Changing a nanobody against an acyl carrier protein

The starting design is a nanobody modelled against helices and an acidic loop of the acyl carrier protein from Cellulomonas wangsupingiae. All structures and binding effects here are computed, and only experiments could confirm them.

Target: MDEVEVKVRTTLARVVPPGVDVPALPADADLVEDVGLDSLRVVALLTGIEDELGVECEPDLLDEPGRRSVRALVEHLSPLVADARGDAARAAGTGDDALRSATVEAEPLVR

Starting nanobody: QVQLQESGGGLVQAGGSLRLSCKASGITFSIRRMTWYRQAPGKERELVALIYSGGSTLTVDSVKGRFTISRDNVQNTVYLEMNNLKPEDTAVYYCNARDFSLRRDYWGQGTQVTVSS

Folding the sequences together gives this model.
Amino acid sequence: MDEVEVKVRTTLARVVPPGVDVPALPADADLVEDVGLDSLRVVALLTGIEDELGVECEPDLLDEPGRRSVRALVEHLSPLVADARGDAARAAGTGDDALRSATVEAEPLVR
Amino acid sequence: QVQLQESGGGLVQAGGSLRLSCKASGITFSIRRMTWYRQAPGKERELVALIYSGGSTLTVDSVKGRFTISRDNVQNTVYLEMNNLKPEDTAVYYCNARDFSLRRDYWGQGTQVTVSS
């Protein structure tokens, strides 16, 4: 099971028009032409994916036919997720940075 | 404590312009995507525009060509320049920033924009 694909499909389920069966959706289906995402739903999909995966997407990610499928999204996102997980691990410092952040939450912070 | 503070709202006649600002303070993480939302009375909050840390933007169709989002990464401030305002733009405007490492959203308290006909 591809974890990135699971999260993409979970996010997609929240943004598709009524009646779309995301679990059954072929990975190659074009999300604009076949599924019918309008521009607002595309933005909602992108921001939802960014929120779930901890990455910034390219703003034109869903512009090109043939690059607007679940498979294409997973291929584009997987390297970004791997990089973000490396950065998050360094920021957390195996828990140390997260502890420091929680410890100073109540104060205005200096640079 | 991380805080977002919107400013620049007010009352303006249709066809007028306003420039909203959202300043982030108390930041302990790199600010990435920043987003403007709005909520009119009796309606759900809706996305208006967003800007990525690298400066790329997305703007919803209903305000495309009229609203421009920009940012100053040195001052941790995002702007929404609103031109040719219409009564349907009347709403409370909120800015949002997300700490992607901690998966935590921060919201401002909002600034009222009222466009009279």

Numbering is sequential along each chain, not by an antibody scheme. The nanobody's R33 in CDR1, with R98 and R103 in CDR3, forms salt bridges to the target's acidic run of E50, D51 and E52. CDR2 lies against target E56 and P59, while framework residues meet target S39, L40 and V43. This is the first working design.

The first mutant is T28->I/R33->Q/Y52->I/R104->K. R33 pairs with target E50 and D51, Y52 hydrogen-bonds to E50, and the other two make no steady contact. Predicted binding is greatly reduced, and no reliable pose emerges. Losing R33's charge is a plausible cause, though the changes cannot be separated.

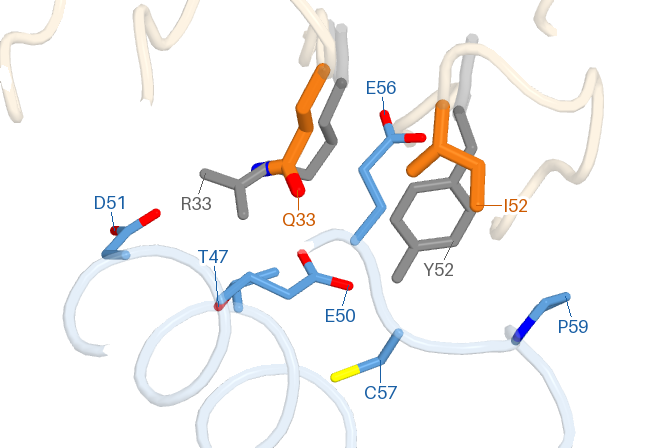
Y52->I and R33->Q near target E50, D51 and P59, with old side chains gray, new ones orange and target residues blue. Throughout, dashed lines are the polar contacts of just the one model drawn; some don't hold up in repeat predictions, and the text doesn't count them.

Y52->G removes a ring that rests against target E50, E56 and P59. Predicted binding is improved, and this becomes the working design. G52 only grazes the loop, but the nanobody shifts: L50 reaches target V43 and P59, and its G54 backbone bonds to target E58, while R33 loses several contacts. The ring may have obstructed this seating.

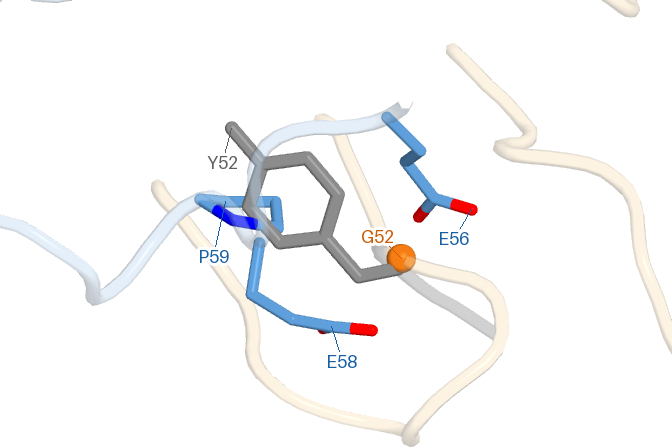
Y52->G beside target E56, E58 and P59.

S56->T adds a methyl to a serine that hydrogen-bonds to target E58 and D60. Predicted binding is reduced, so serine stays. Threonine still bonds to both, but the bonds involving backbone disappear, perhaps because its branch fits this pose poorly.

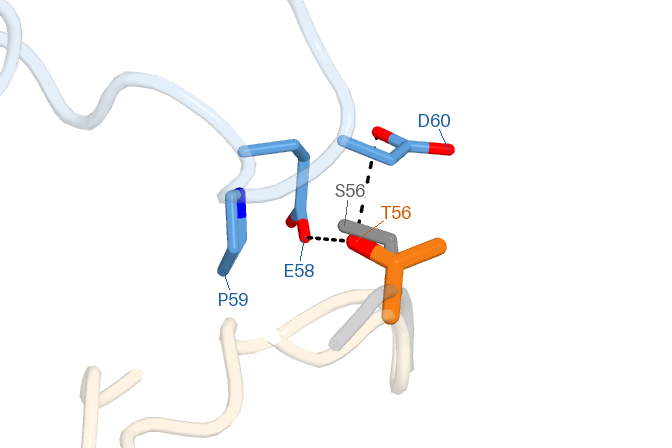
S56->T beside target E58, P59 and D60.

In R33->W/G55->D/R98->K, the arginines being replaced pair with target E50 and D51, and G55 brushes target E58. Predicted binding is sharply reduced, with no dependable pose. Removing a positive charge and adding a negative one probably suits this acidic surface badly.

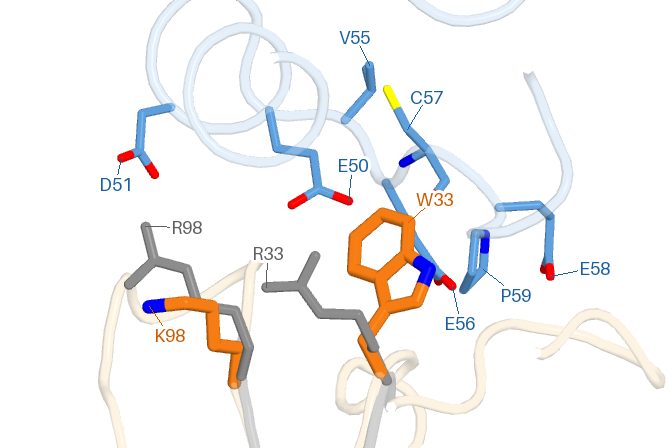
R33->W and R98->K near target E50, D51 and E56.

L50->T/G52->L/S56->A/R98->S alters the leucine on target V43 and P59, the glycine beside the loop, the serine bonded to target E58 and D60, and the arginine paired with target D51. Predicted binding is much reduced, and the placement is uncertain. Lost polar bonds and crowding at nanobody position 52 could both contribute.

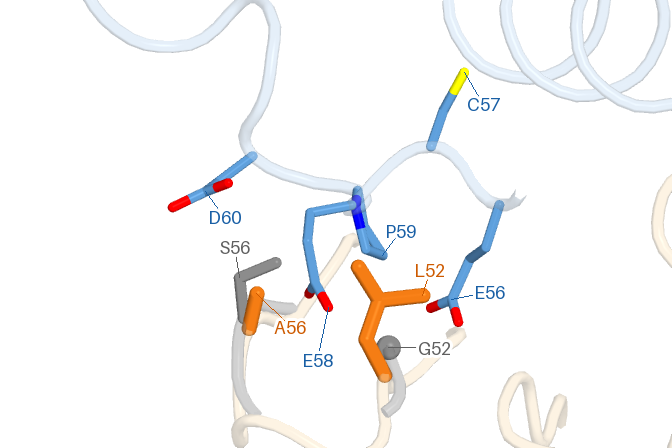
S56->A and G52->L near target E56, E58, P59 and D60.

Next comes I51->R/S53->L/L58->I/R103->N. I51 skims target P59, S53 bonds to target E56, L58 covers target V43 and P59, and R103 bonds to target D51's backbone. Predicted binding is strongly reduced. No trustworthy pose shows why, although leucine cannot supply S53's side-chain hydrogen bond.

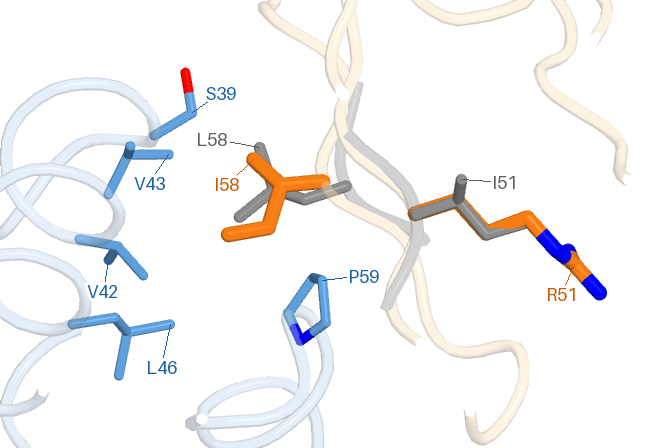
L58->I and I51->R near target V43, L46 and P59.

L50->R/S53->H/G54->R/S56->K replaces the leucine touching target V43 and P59 and the small residues bonded to target E56, E58 and D60. Predicted binding is greatly reduced, leaving no convincing pose. Positive charge complements the target overall, but these long side chains may not fit here.

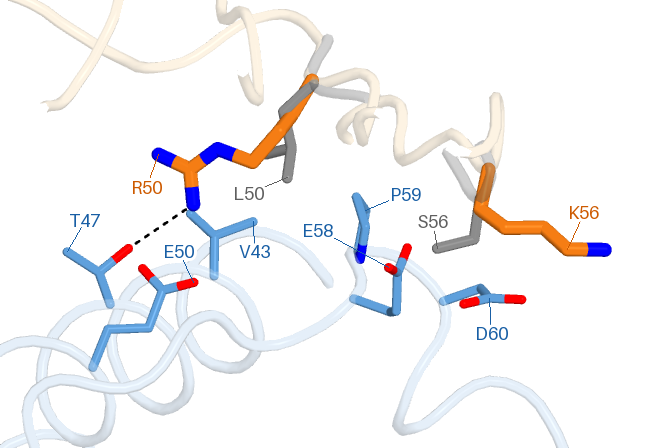
S56->K and L50->R near target V43, E58, P59 and D60.

R33->N changes only the arginine paired with target E50. That is enough to leave predicted binding severely reduced and the pose unresolved. Short, neutral asparagine cannot form the salt bridge, which appears to be an anchor.

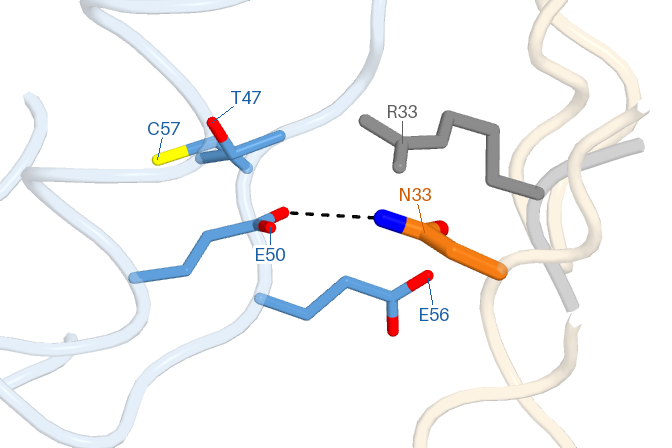
R33->N near target T47, E50 and E56.

In L50->M/L58->F/F100->N, both leucines contact target V43 and P59, and F100 lies on target E50, V55 and E56. Predicted binding is greatly improved, and all three changes enter the working design. M50 keeps the leucine's partners, F58 covers target P59 and D63, and N100 bonds to target D51. The pose shifts, bringing Y37 onto target L40 and giving up backbone bonds between CDR2 and the loop. Better nonpolar packing may explain the gain, but no change is tested alone.

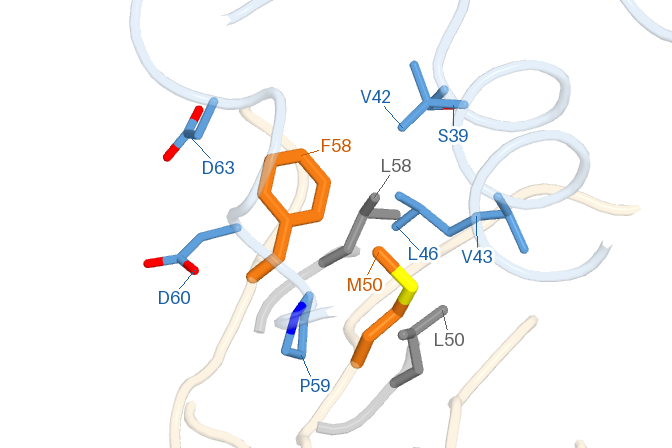
L58->F and L50->M near target V43, P59 and D63.

R32->H/G52->W/G54->H/S56->F introduces four rings. R32 bonds to the backbone of target G54 and V55, S56 bonds to target E58, and the nanobody's two glycines touch little or nothing. Predicted binding is heavily reduced. In a different pose, W52, H54 and F56 all reach the target, while H32 makes no steady contact. The bulk may force a poorer seating despite the new contacts.

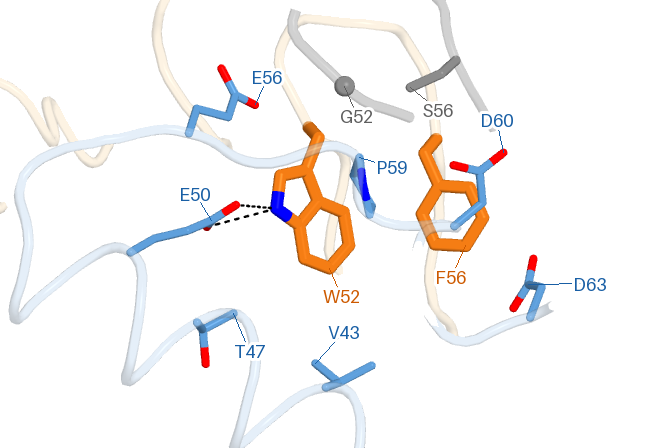
G52->W and S56->F near target T47, E50, P59 and D60.

M50->A/I51->P/F58->L changes three residues around target P59, with M50 also touching target V43 and F58 target D63. Predicted binding is much reduced, and no pose is credible. Smaller side chains probably thin the packing, and proline may distort the nanobody's strand.

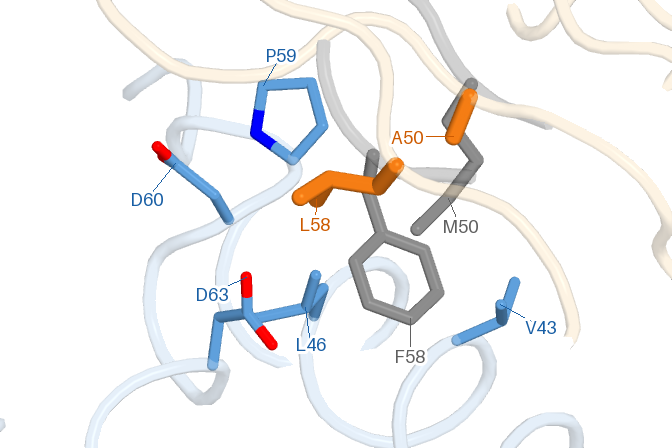
F58->L and M50->A near target V43, P59 and D63.

R33->K keeps the charge of a residue that now pairs with target E50, bonds to target T47 and E56, and touches target P59. Predicted binding is sharply reduced. Lysine retains only the salt bridge, and R32 and Y37 lose contacts as the pose moves. Charge alone seems insufficient without arginine's broad hydrogen-bonding tip.

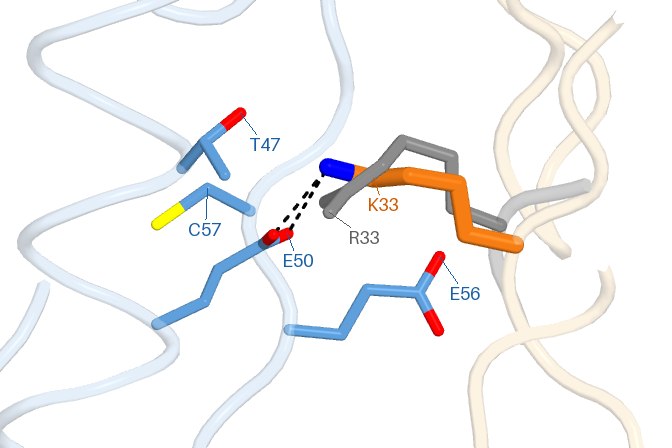
R33->K near target T47, E50 and E56.

S101->R places a charge where there is no steady contact. The result is greatly reduced predicted binding. R101 pairs with target D87 and CDR2 gains backbone bonds to target E58, but R32 and R33 lose hydrogen bonds. The new bridge may draw the nanobody out of a better position.

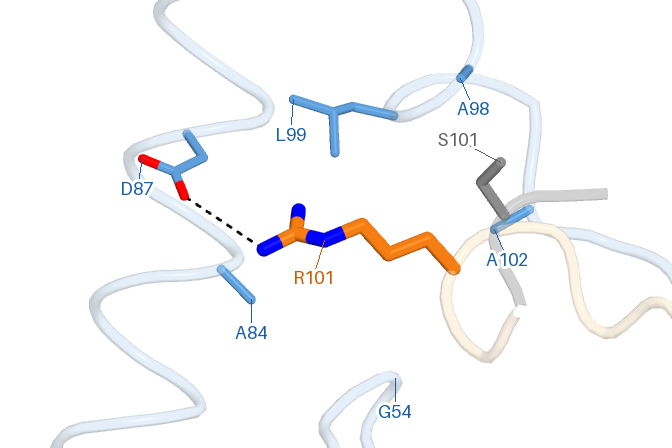
S101->R near target A84 and D87.

R33->Q/S53->D/T57->P/N100->Y replaces the partners of target E50, E56 and D51, plus a threonine that skims target P59 and D60. Predicted binding is strongly reduced, with no reliable pose. The earlier single changes suggest that losing R33 could suffice, and D53 may also repel target E56.

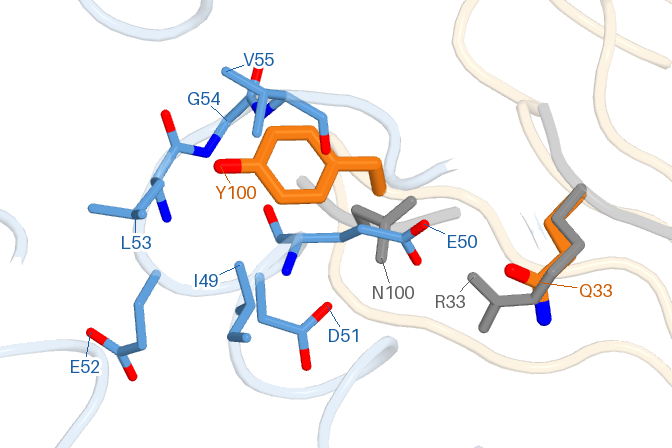
R33->Q and N100->Y near target E50, D51 and V55.

In F29->S/S56->T/T57->S/R104->L, S56 bonds to target E58, T57 brushes target P59 and D60, and the others have no steady partner. Predicted binding is improved, and the working design takes all four. T56 keeps the bond and packs against target E58 and P59, S57 remains marginal, and S29 and L104 lack steady contacts. The pose shifts, adding F58 contact with target D60 but costing R32, R33 and N100 hydrogen bonds, so the contacts do not clearly explain the gain. Threonine may be tolerated now because the backbone bonds it disrupted earlier were already gone.

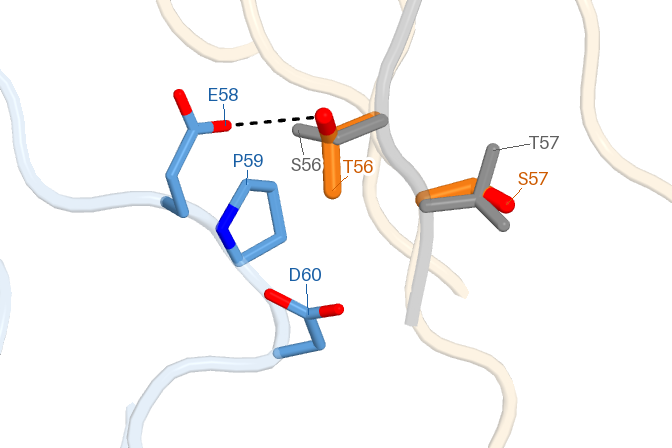
S56->T and T57->S beside target E58, P59 and D60.

I51->V/L102->F/R103->A/L104->Y changes an isoleucine grazing target P59, an arginine bonded to target D51's backbone, and two leucines without steady contacts. Predicted binding is reduced, so the working design stands. In a shifted pose, F102 lies across target E50, G54, V55 and E56, and R98 gains a bridge to target E50, but A103 loses touch with the target. That loss may outweigh the gains.

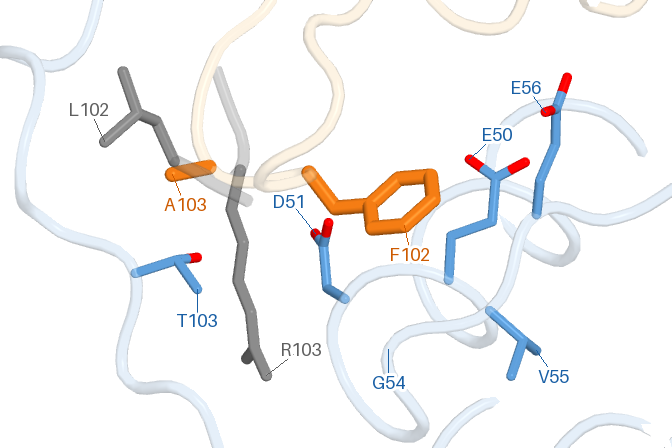
L102->F and R103->A near target E50, D51, V55 and E56.

The best design overall carries F29->S/L50->M/Y52->G/S56->T/T57->S/L58->F/F100->N/R104->L. Its interface is modelled with confidence, and predicted binding is greatly improved over the start.

Final nanobody: QVQLQESGGGLVQAGGSLRLSCKASGITSSIRRMTWYRQAPGKERELVAMIGSGGTSFTVDSVKGRFTISRDNVQNTVYLEMNNLKPEDTAVYYCNARDNSLRLDYWGQGTQVTVSS

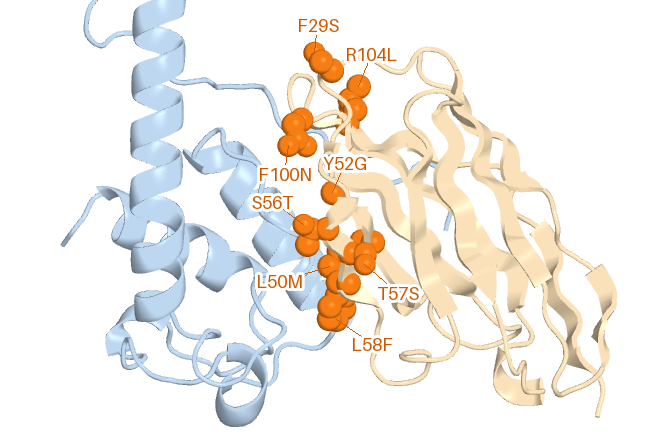
The final complex, with the target pale blue, the nanobody pale orange and side chains that differ from the start as orange spheres.

The predictions favor a binder that places arginines precisely against the target's acidic helix. R33, bonded to target T47 and E50, has the clearest support, since neither lysine nor asparagine replaces it. R98 and R103 hold target D51, although they were changed only in combinations. Nonpolar side chains carry the neighboring surface, with M50 and F58 around target P59, L47 and M50 on target V43, and Y37 on target L40.

Against the target's loop, the predictions favor small residues: glycine at nanobody position 52, and hydroxyl side chains at 53 and 56 to bond with target E56 and E58, the choice of serine or threonine at 56 apparently depending on context. They disfavor combinations that crowd this part of CDR2 or add acids or prolines to it. Extra positive charge is no general remedy either, as even a new salt bridge can come with a poorer modelled fit.